Q: The target is a flavodoxin-like domain-containing protein from Holdemania: MKISIVYQSLTGNTRQLAEAVQAVLPSEMLFYIGTPDAEALKADLIFVGSWTDKGLFSQPMLDFLAQCHNKSLALFATCGFGQAEEYYQAILQRTAAKIPADNLILASFACQGRMHESVKQRYQTMQAKEPDNPRWTSLLENYDSALSHPDNTDLQRCQQFARDVLTKIK

The starting binder is a nanobody, numbered sequentially along its chain: EVKLVESGGGLVQPGGSLRLSCAASGSDFLFAIMGWYRQTPGKQRDLVADILISGRANYGDSVKGRFTISRDNTKNTVYLQMNSLKPEDTAVYYCYGFGDDLDEYWGQGTQVTVSS

The predicted pose of the binder on its target:
């Protein structure tokens, strides 16, 4: 059994999840860990991880997934919004719909991750234009809460996700 | 190209109900915020309601208790249930979205008229 971990990370959030997955894999099974590359397609099971871009995995990760055929896949993602399980499922479902149908998606996982400071600056600009709308305060509060994510609980949940995937392959 | 498409507007008697819906088309694009604004002639657009991806909703003071906003993230659609409608609710209702690309998107609007 050959396993690949393929991910893209901008701010380190998704890298933390990829490292959590790596930590629970038998070292003899790990074939590839890194960014998208054709070498990773030699594995039987591929953990595919992405930050979220416009409600989907990033374009490089979507391009990689489009090349996957007859693979077992496990998807993981980071998203800037906390307490957003329906949104996480929407991202994962929309991404899954772009994957060739001859693949088997065994499981998926998502959690909150810290956002780039430019997001905060944009929310502050919007708040200045609409100071009476409480949504901008709510989004700034979410930005602040995201700063500590992925946290230890998220990483433990990610490791359990990876263990659960391993039980599905024997 | 992302487009927001409204439906459900029309003419209704005072005390009646309407349900507006708005779906994003032309993209798999999801919105951090979806919502509704309304505009009467000669005035600025006023917030009616908005809803975050978490499900947390906010309402304008004049519609609290009468209007309910909801969203379906799997269909990328927002709904506005409008009950106990009053003549002052007559306006063009615009769907609003704020994307995770940090940009704003607007529908073309749907007319709601409350008249006996």
């Amino acid at each position: 059994m050959k396993i690949s971990i393929v991910y893209q990370s901008l701010t380190g959030n998704t890298r933390q999840l990829a490292e959590a997955v790596q930590a629970v894999l038998p070292s003899e099974m790990l074939f590839y860990i890194g960014t998208p590359d054709a070498e990773a397609l030699k594995a039987d099971l591929i953990f595919v991880g992405s930050w979220t871009d416009k409600g989907l995995f990033s374009q490089p990760m979507l391009d990689f997934l489009a090349q996957c055929h007859n693979k077992s896949l496990a998807l993981f993602a980071t998203c800037g919004f906390g307490q957003a399980e329906e949104y996480y499922q929407a991202i994962l479902q929309r991404t899954a719909a772009k994957i060739p149908a001859d693949n088997l998606i065994l499981a998926s996982f998502a959690c909150q991750g810290r956002m780039h400071e430019s997001v905060k600056q944009r929310y502050q600009t919007m708040q200045a234009k609409e100071p009476d709308n409480p949504r901008w305060t709510s989004l700034l509060e979410n930005y602040d809460s995201a700063l500590s994510h992925p946290d230890n609980t998220d990483l433990q949940r990610c490791q359990q996700f990876a263990r659960d995937v391993l039980t599905k392959i024997k | 190209e992302v487009k927001l498409v409204e439906s459900g507007g029309g003419l209704v008697q005072p005390g009646g109900s309407l349900r507006l819906s708005c779906a994003a088309s032309g993209s798999d694009f999801l919105f951090a915020i979806m919502g509704w604004y309304r505009q009467t002639p000669g005035k600025q657009r006023d917030l009616v309601a908005d809803i975050l991806i978490s499900g947390r909703a906010n309402y304008g003071d004049s519609v609290k208790g009468r209007f309910t906003i909801s969203r379906d993230n799997t269909k990328n659609t927002v709904y506005l249930q409008m009950n106990s409608l009053k003549p002052e609710d007559t306006a063009v209702y615009y769907c609003y979205g704020f994307g995770d690309d940090l940009d704003e998107y607007w529908g073309q609007g749907t007319q709601v008229t409350v008249s006996s």

A: Every structure and every effect on binding described here is computed rather than measured.

Q: What happens with I33K in CDR1 and D103V in CDR3?

A: The mutant ties with the starting design in silico, so the start remains the incumbent. Ile33 rests against the target's Arg135, Trp136 and Leu139, whereas lysine finds no lasting partner. Position 103 only grazes target Arg122 either way. The pose shifts, and new binder contacts with target Glu86 and Tyr87 may offset the losses.

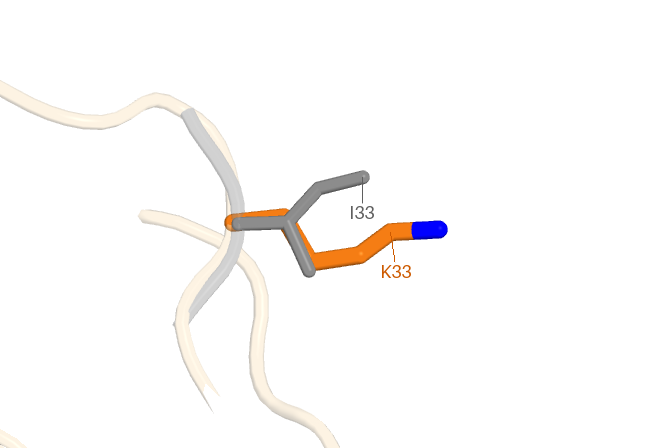
I33K, with the old binder laid onto the new pose and the old side chain gray and the new orange; target residues, blue in close-ups, are too distant to appear here. These views use one predicted model apiece and draw its polar contacts as dashes; the text follows the consensus of the predictions, so the two can differ.

Q: How about S54L and N58I, both in CDR2?

A: Predicted binding is essentially unchanged, and neither is kept. Ser54 skims the target's Gln83, while leucine reaches Phe81 and Ala84. Ile58 keeps asparagine's contact with target Pro134 and adds Arg135. The extra hydrophobic contact brings no evident gain.

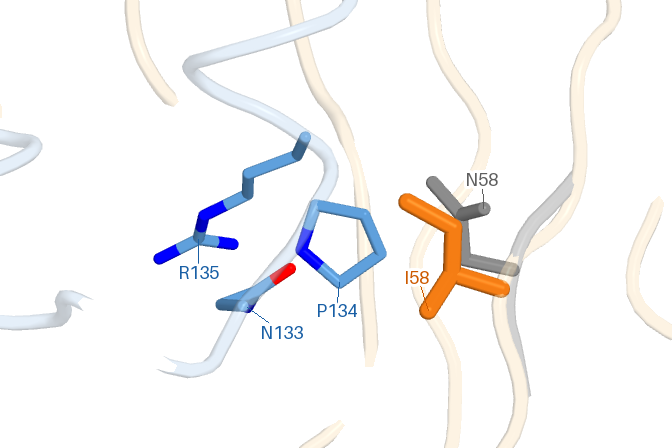
N58I beside target Asn133, Pro134 and Arg135.

Q: And R56N alone, in CDR2?

A: It underperforms in silico and is dropped. Arg56 hydrogen-bonds to the target's Ser138, while asparagine makes no consistent contact, probably because it is too short to reach.

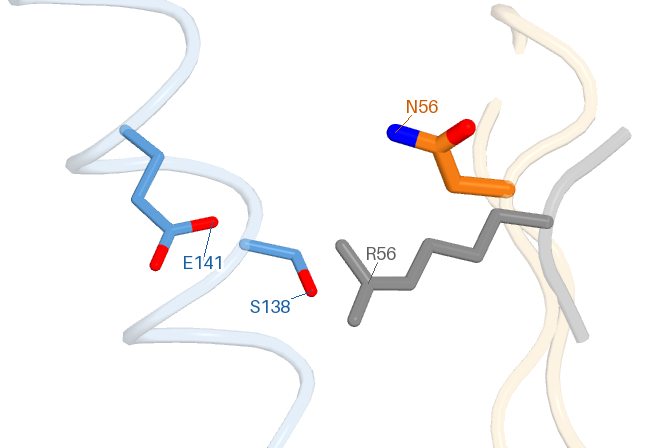
R56N with target Ser138 and Glu141.

Q: What do Y96Q and L102R do in CDR3?

A: This mutant is expected to be a much weaker binder and is discarded. Gln96 preserves the hydrogen bond to target Arg135 but lacks tyrosine's ring to lie against it. Arg102 keeps leucine's backbone hydrogen bond to target Arg122, but loses Val119 and brings positive charges together. Either mutation could be responsible.

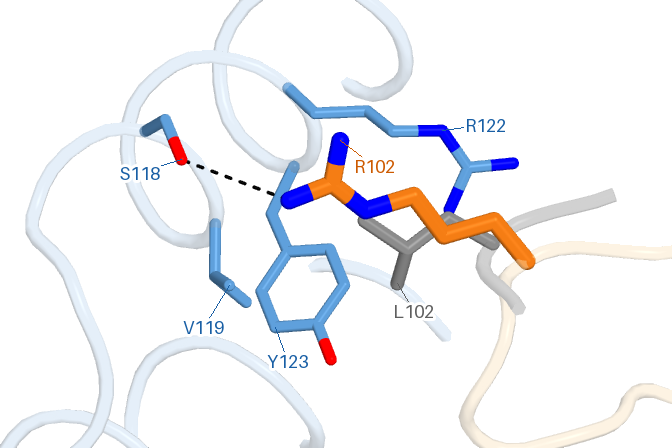
L102R among target Ser118, Val119, Arg122 and Tyr123.

Q: How do F29P and I33V fare in CDR1?

A: The pair outperforms the start in silico, making this mutant the incumbent. Phe29 leans on the target's Lys54, which proline merely brushes. Val33 retains target Arg135 but gives up Trp136 and Leu139. These thinner contacts do not explain the gain. Proline might steady the loop, though neither mutation can be credited alone.

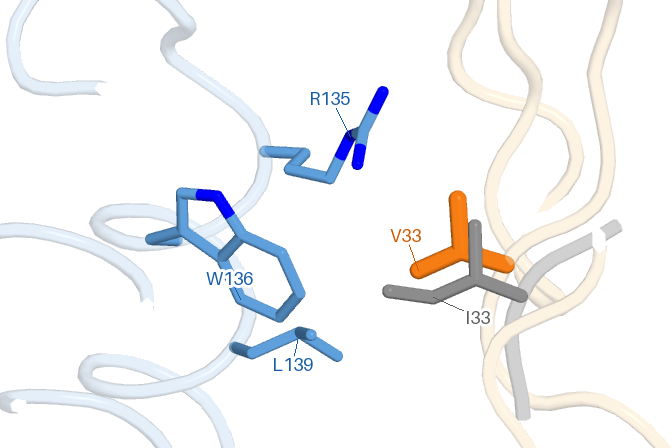
I33V near target Arg135, Trp136 and Leu139.

Q: What about I53P in CDR2?

A: A stronger binder is expected, and Pro53 is carried forward. Like isoleucine, proline sits against the target's aromatic Phe81 and Tyr87, so its advantage may come from restricting the backbone while preserving a nonpolar contact. Elsewhere, binder Val33 moves from target Arg135 to Leu139, and framework Leu47 meets target Pro134.

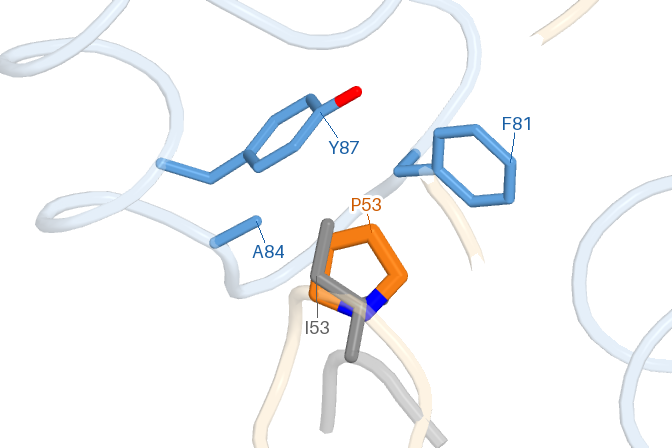
I53P beside target Phe81, Ala84 and Tyr87.

Q: Suppose CDR2 takes P53L and Y59F?

A: That combination underperforms in silico, so the incumbent stays. Leu53 touches the same target rings as proline, but binder Val33 returns to target Arg135 and Leu47 leaves Pro134. Phe59 loses tyrosine's faint touch on target Pro134. Removing proline is the likelier cause, although it is not isolated here.

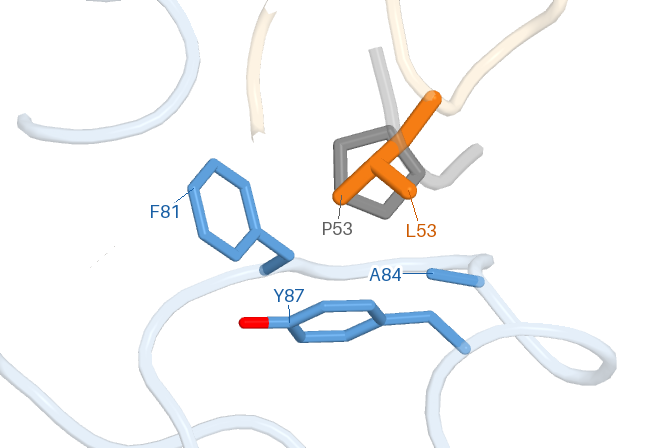
P53L with target Phe81, Ala84 and Tyr87.

Q: What comes of L30D in CDR1 with Y96F in CDR3?

A: The prediction is a weaker binder, and both are rejected. Leu30 nestles against the target's Gly55, Tyr87, Ala90 and Arg94. Aspartate hydrogen-bonds to Tyr87 and touches Lys54 but loses Ala90 and Arg94, and its charge may suit this partly nonpolar patch poorly. Phe96 still lies against target Arg135, without the hydroxyl that hydrogen-bonded to it. Both losses may matter.

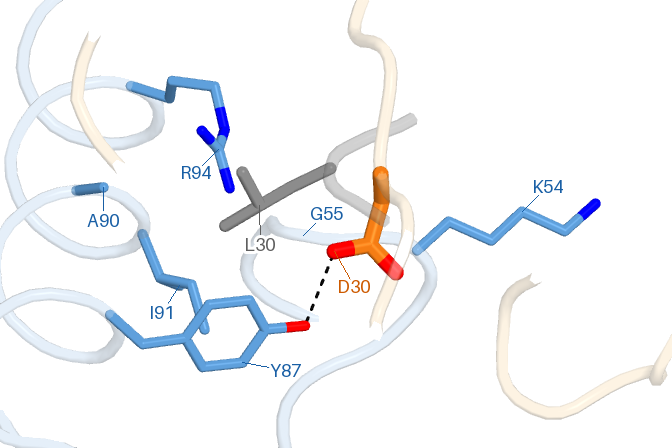
L30D among target Lys54, Gly55, Tyr87, Ala90, Ile91 and Arg94.

Q: And P53L paired with R56K in CDR2?

A: In silico, it underperforms the incumbent and is set aside. Leu53 again keeps target Phe81 and Tyr87, with the same shifts elsewhere. Lys56 still hydrogen-bonds to target Ser138, but lacks the close packing there and the salt bridge to Glu141 that Arg56 makes in the incumbent. Arginine's longer, broader side chain may serve both partners better, but the loss of proline could also account for the result.

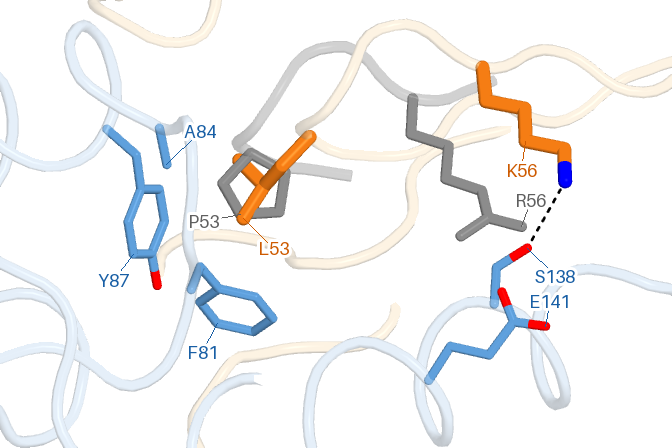
P53L and R56K with target Phe81, Ala84, Tyr87, Ser138 and Glu141.

Q: How do F98M and G99D play out in CDR3?

A: Together they outperform the incumbent in silico, and both are adopted. Phe98 touches the target's Arg135, Trp136 and Leu139, while methionine keeps only Trp136. Gly99 has no regular partner, but aspartate settles against target Lys54, which binder Asp100 and Asp101 now also engage. An acidic loop around this lysine plausibly helps, though methionine's share is unknown.

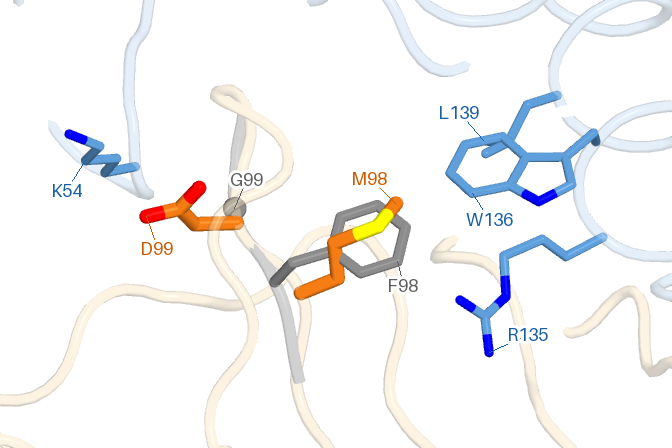
F98M and G99D with target Lys54, Arg135, Trp136 and Leu139.

Q: What does D100N do in that loop?

A: It comes out level in silico and is not retained. Asp100 hydrogen-bonds to the backbone of target Lys54 but sits near the like-charged Asp53. Asparagine bonds to Asp53 instead, and binder Asp101 loses its packing against Lys54. Relieved repulsion and lost contacts may cancel.

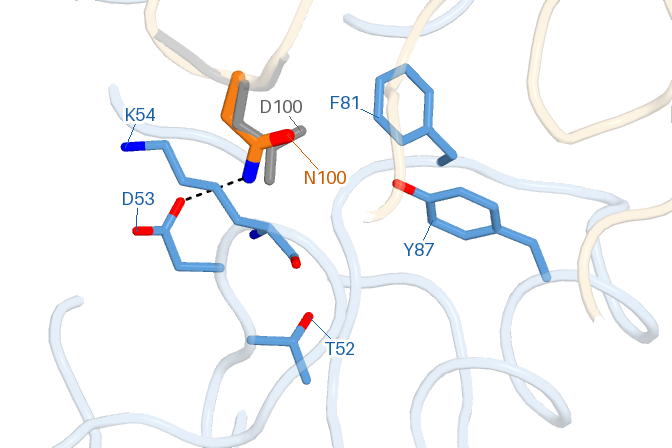
D100N near target Thr52, Asp53, Lys54, Phe81 and Tyr87.

Q: What of P53M in CDR2 with D101Y in CDR3?

A: This mutant is expected to bind more weakly, leaving the incumbent in place. Met53 maintains proline's contacts with target Phe81 and Tyr87, but framework Asn73 loses a backbone hydrogen bond to target Glu86. Tyr101 stays against target Lys54 and trades aspartate's salt bridge with it for a hydrogen bond to Asp53. Suspicion falls again on removing proline, without clearing the tyrosine.

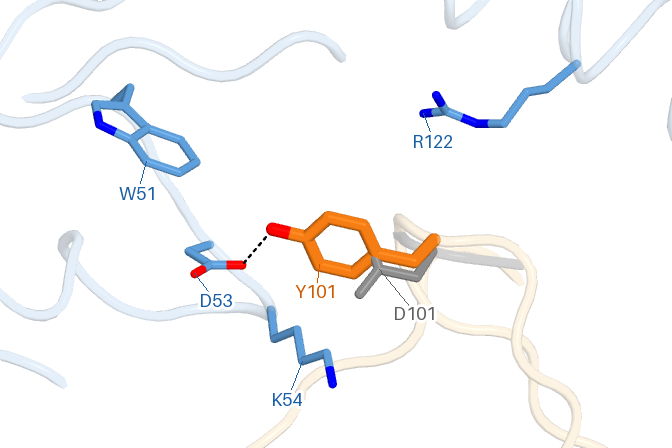
D101Y beside target Trp51, Asp53, Lys54 and Arg122.

Q: And reversing the charge there with D101R?

A: Computed binding stays about the same, so Asp101 remains. Aspartate pairs with the target's Lys54 while lying near Asp53. Arginine pairs with Asp53, still touches Lys54 and adds a backbone hydrogen bond to target Arg122. With opposite charges side by side, this spot seems to accept either sign.

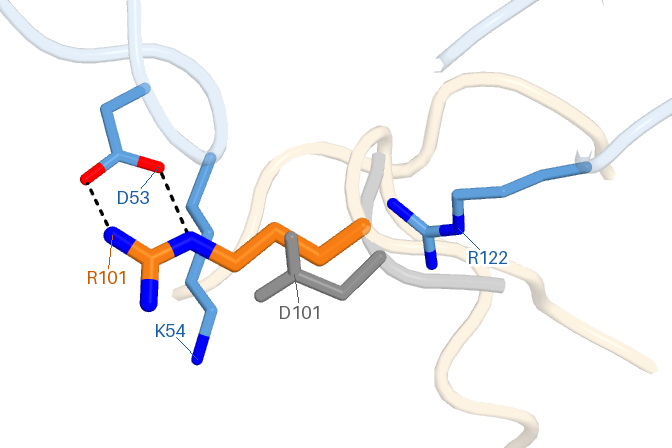
D101R with target Asp53, Lys54 and Arg122.

Q: How about L52K and Y59R in CDR2?

A: They underperform by a wide margin in silico, and neither is kept. Leu52 lies against the target's Ser138 and Leu139. Lysine hydrogen-bonds to Ser138 but abandons Leu139, as does binder Val33, and Arg56 loses its own bond to Ser138. Arg59 lacks even tyrosine's slight contact with target Pro134. A charge disrupting the hydrophobic cluster around Leu139 is a plausible cause, though Arg59 may contribute.

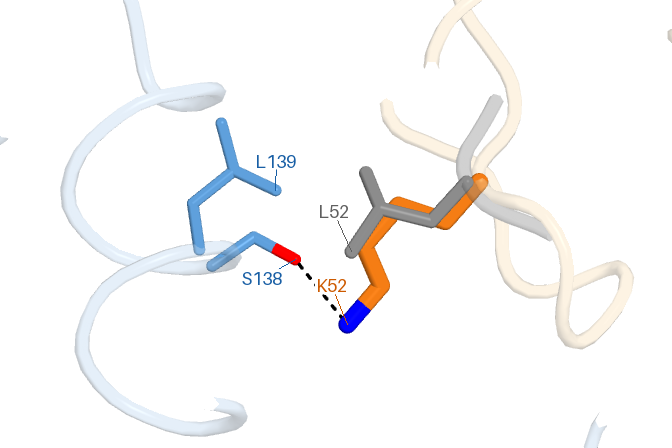
L52K next to target Ser138 and Leu139.

Q: What follows from L30M in CDR1 and N58Y in CDR2?

A: Weaker binding is expected, so the incumbent holds. Met30 keeps leucine's contacts and adds target Ile91. Tyr58 preserves asparagine's contact with target Pro134 and hydrogen bond to Ser138, but also presses against Ser138, which binder Arg56 now loses. The bulky ring may displace the arginine, although the two mutations cannot be separated.

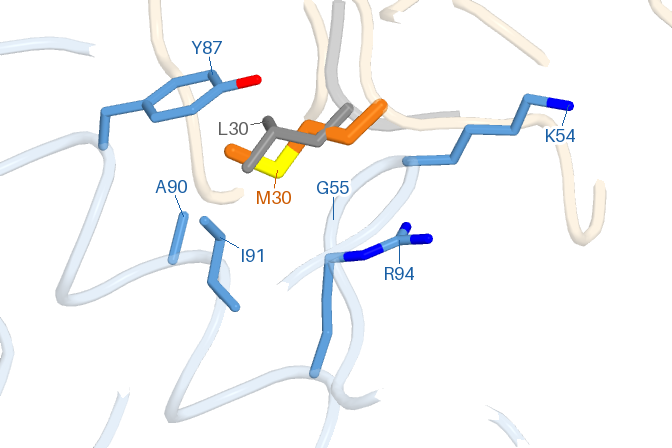
L30M among target Lys54, Gly55, Tyr87, Ala90, Ile91 and Arg94.

Q: And F31L in CDR1?

A: It matches the incumbent in silico and is not adopted. Phenylalanine and leucine both just graze the target's Tyr87, so the ring probably contributes little to the interface.

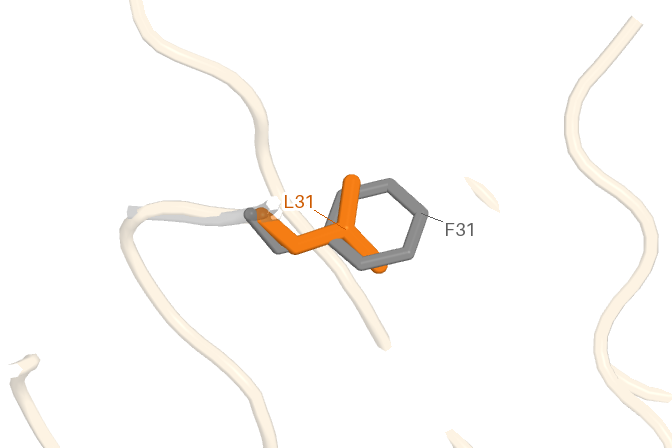
F31L, with no target residue near enough to be drawn.

Q: Which design is best overall?

A: The one carrying F29P, I33V, I53P, F98M and G99D. It far outperforms the start in silico, and its interface is predicted with confidence.

Its sequence is: EVKLVESGGGLVQPGGSLRLSCAASGSDPLFAVMGWYRQTPGKQRDLVADILPSGRANYGDSVKGRFTISRDNTKNTVYLQMNSLKPEDTAVYYCYGMDDDLDEYWGQGTQVTVSS

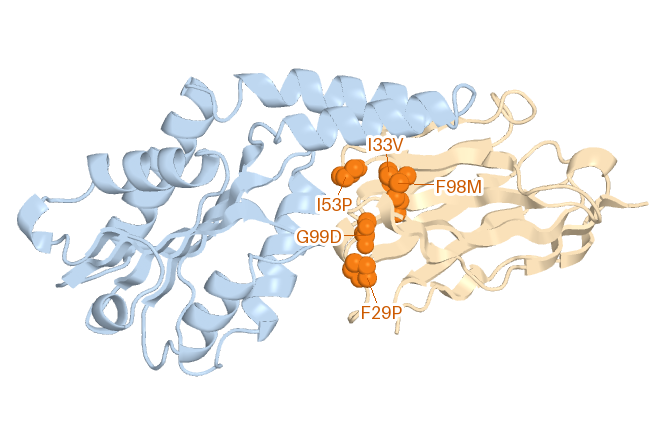
The final complex, with the target pale blue, the binder pale orange and side chains that differ from the start as orange spheres.

Q: What does this target want from a binder?

A: The predictions favor nonpolar side chains on its hydrophobic patches: binder Pro53 against target Phe81 and Tyr87, Leu30 by Tyr87 and Ala90, Val33 and Leu52 around Leu139, and Met98 and Leu102 against Trp136. They also favor well-matched polar partners: binder Arg56 for target Ser138 and Glu141, Tyr96 and Asp50 for Arg135, and an acidic CDR3 around Lys54, although position 100 tolerates asparagine and 101 arginine.

The clearest single lessons are proline at binder position 53 and arginine's reach at 56. With less certainty, since these mutations come in pairs, the predictions argue against charge at 30 or 52, a positive residue at 102 facing target Arg122, a bulky ring at 58, and replacing Tyr96. Added contact alone does not reliably improve predicted binding.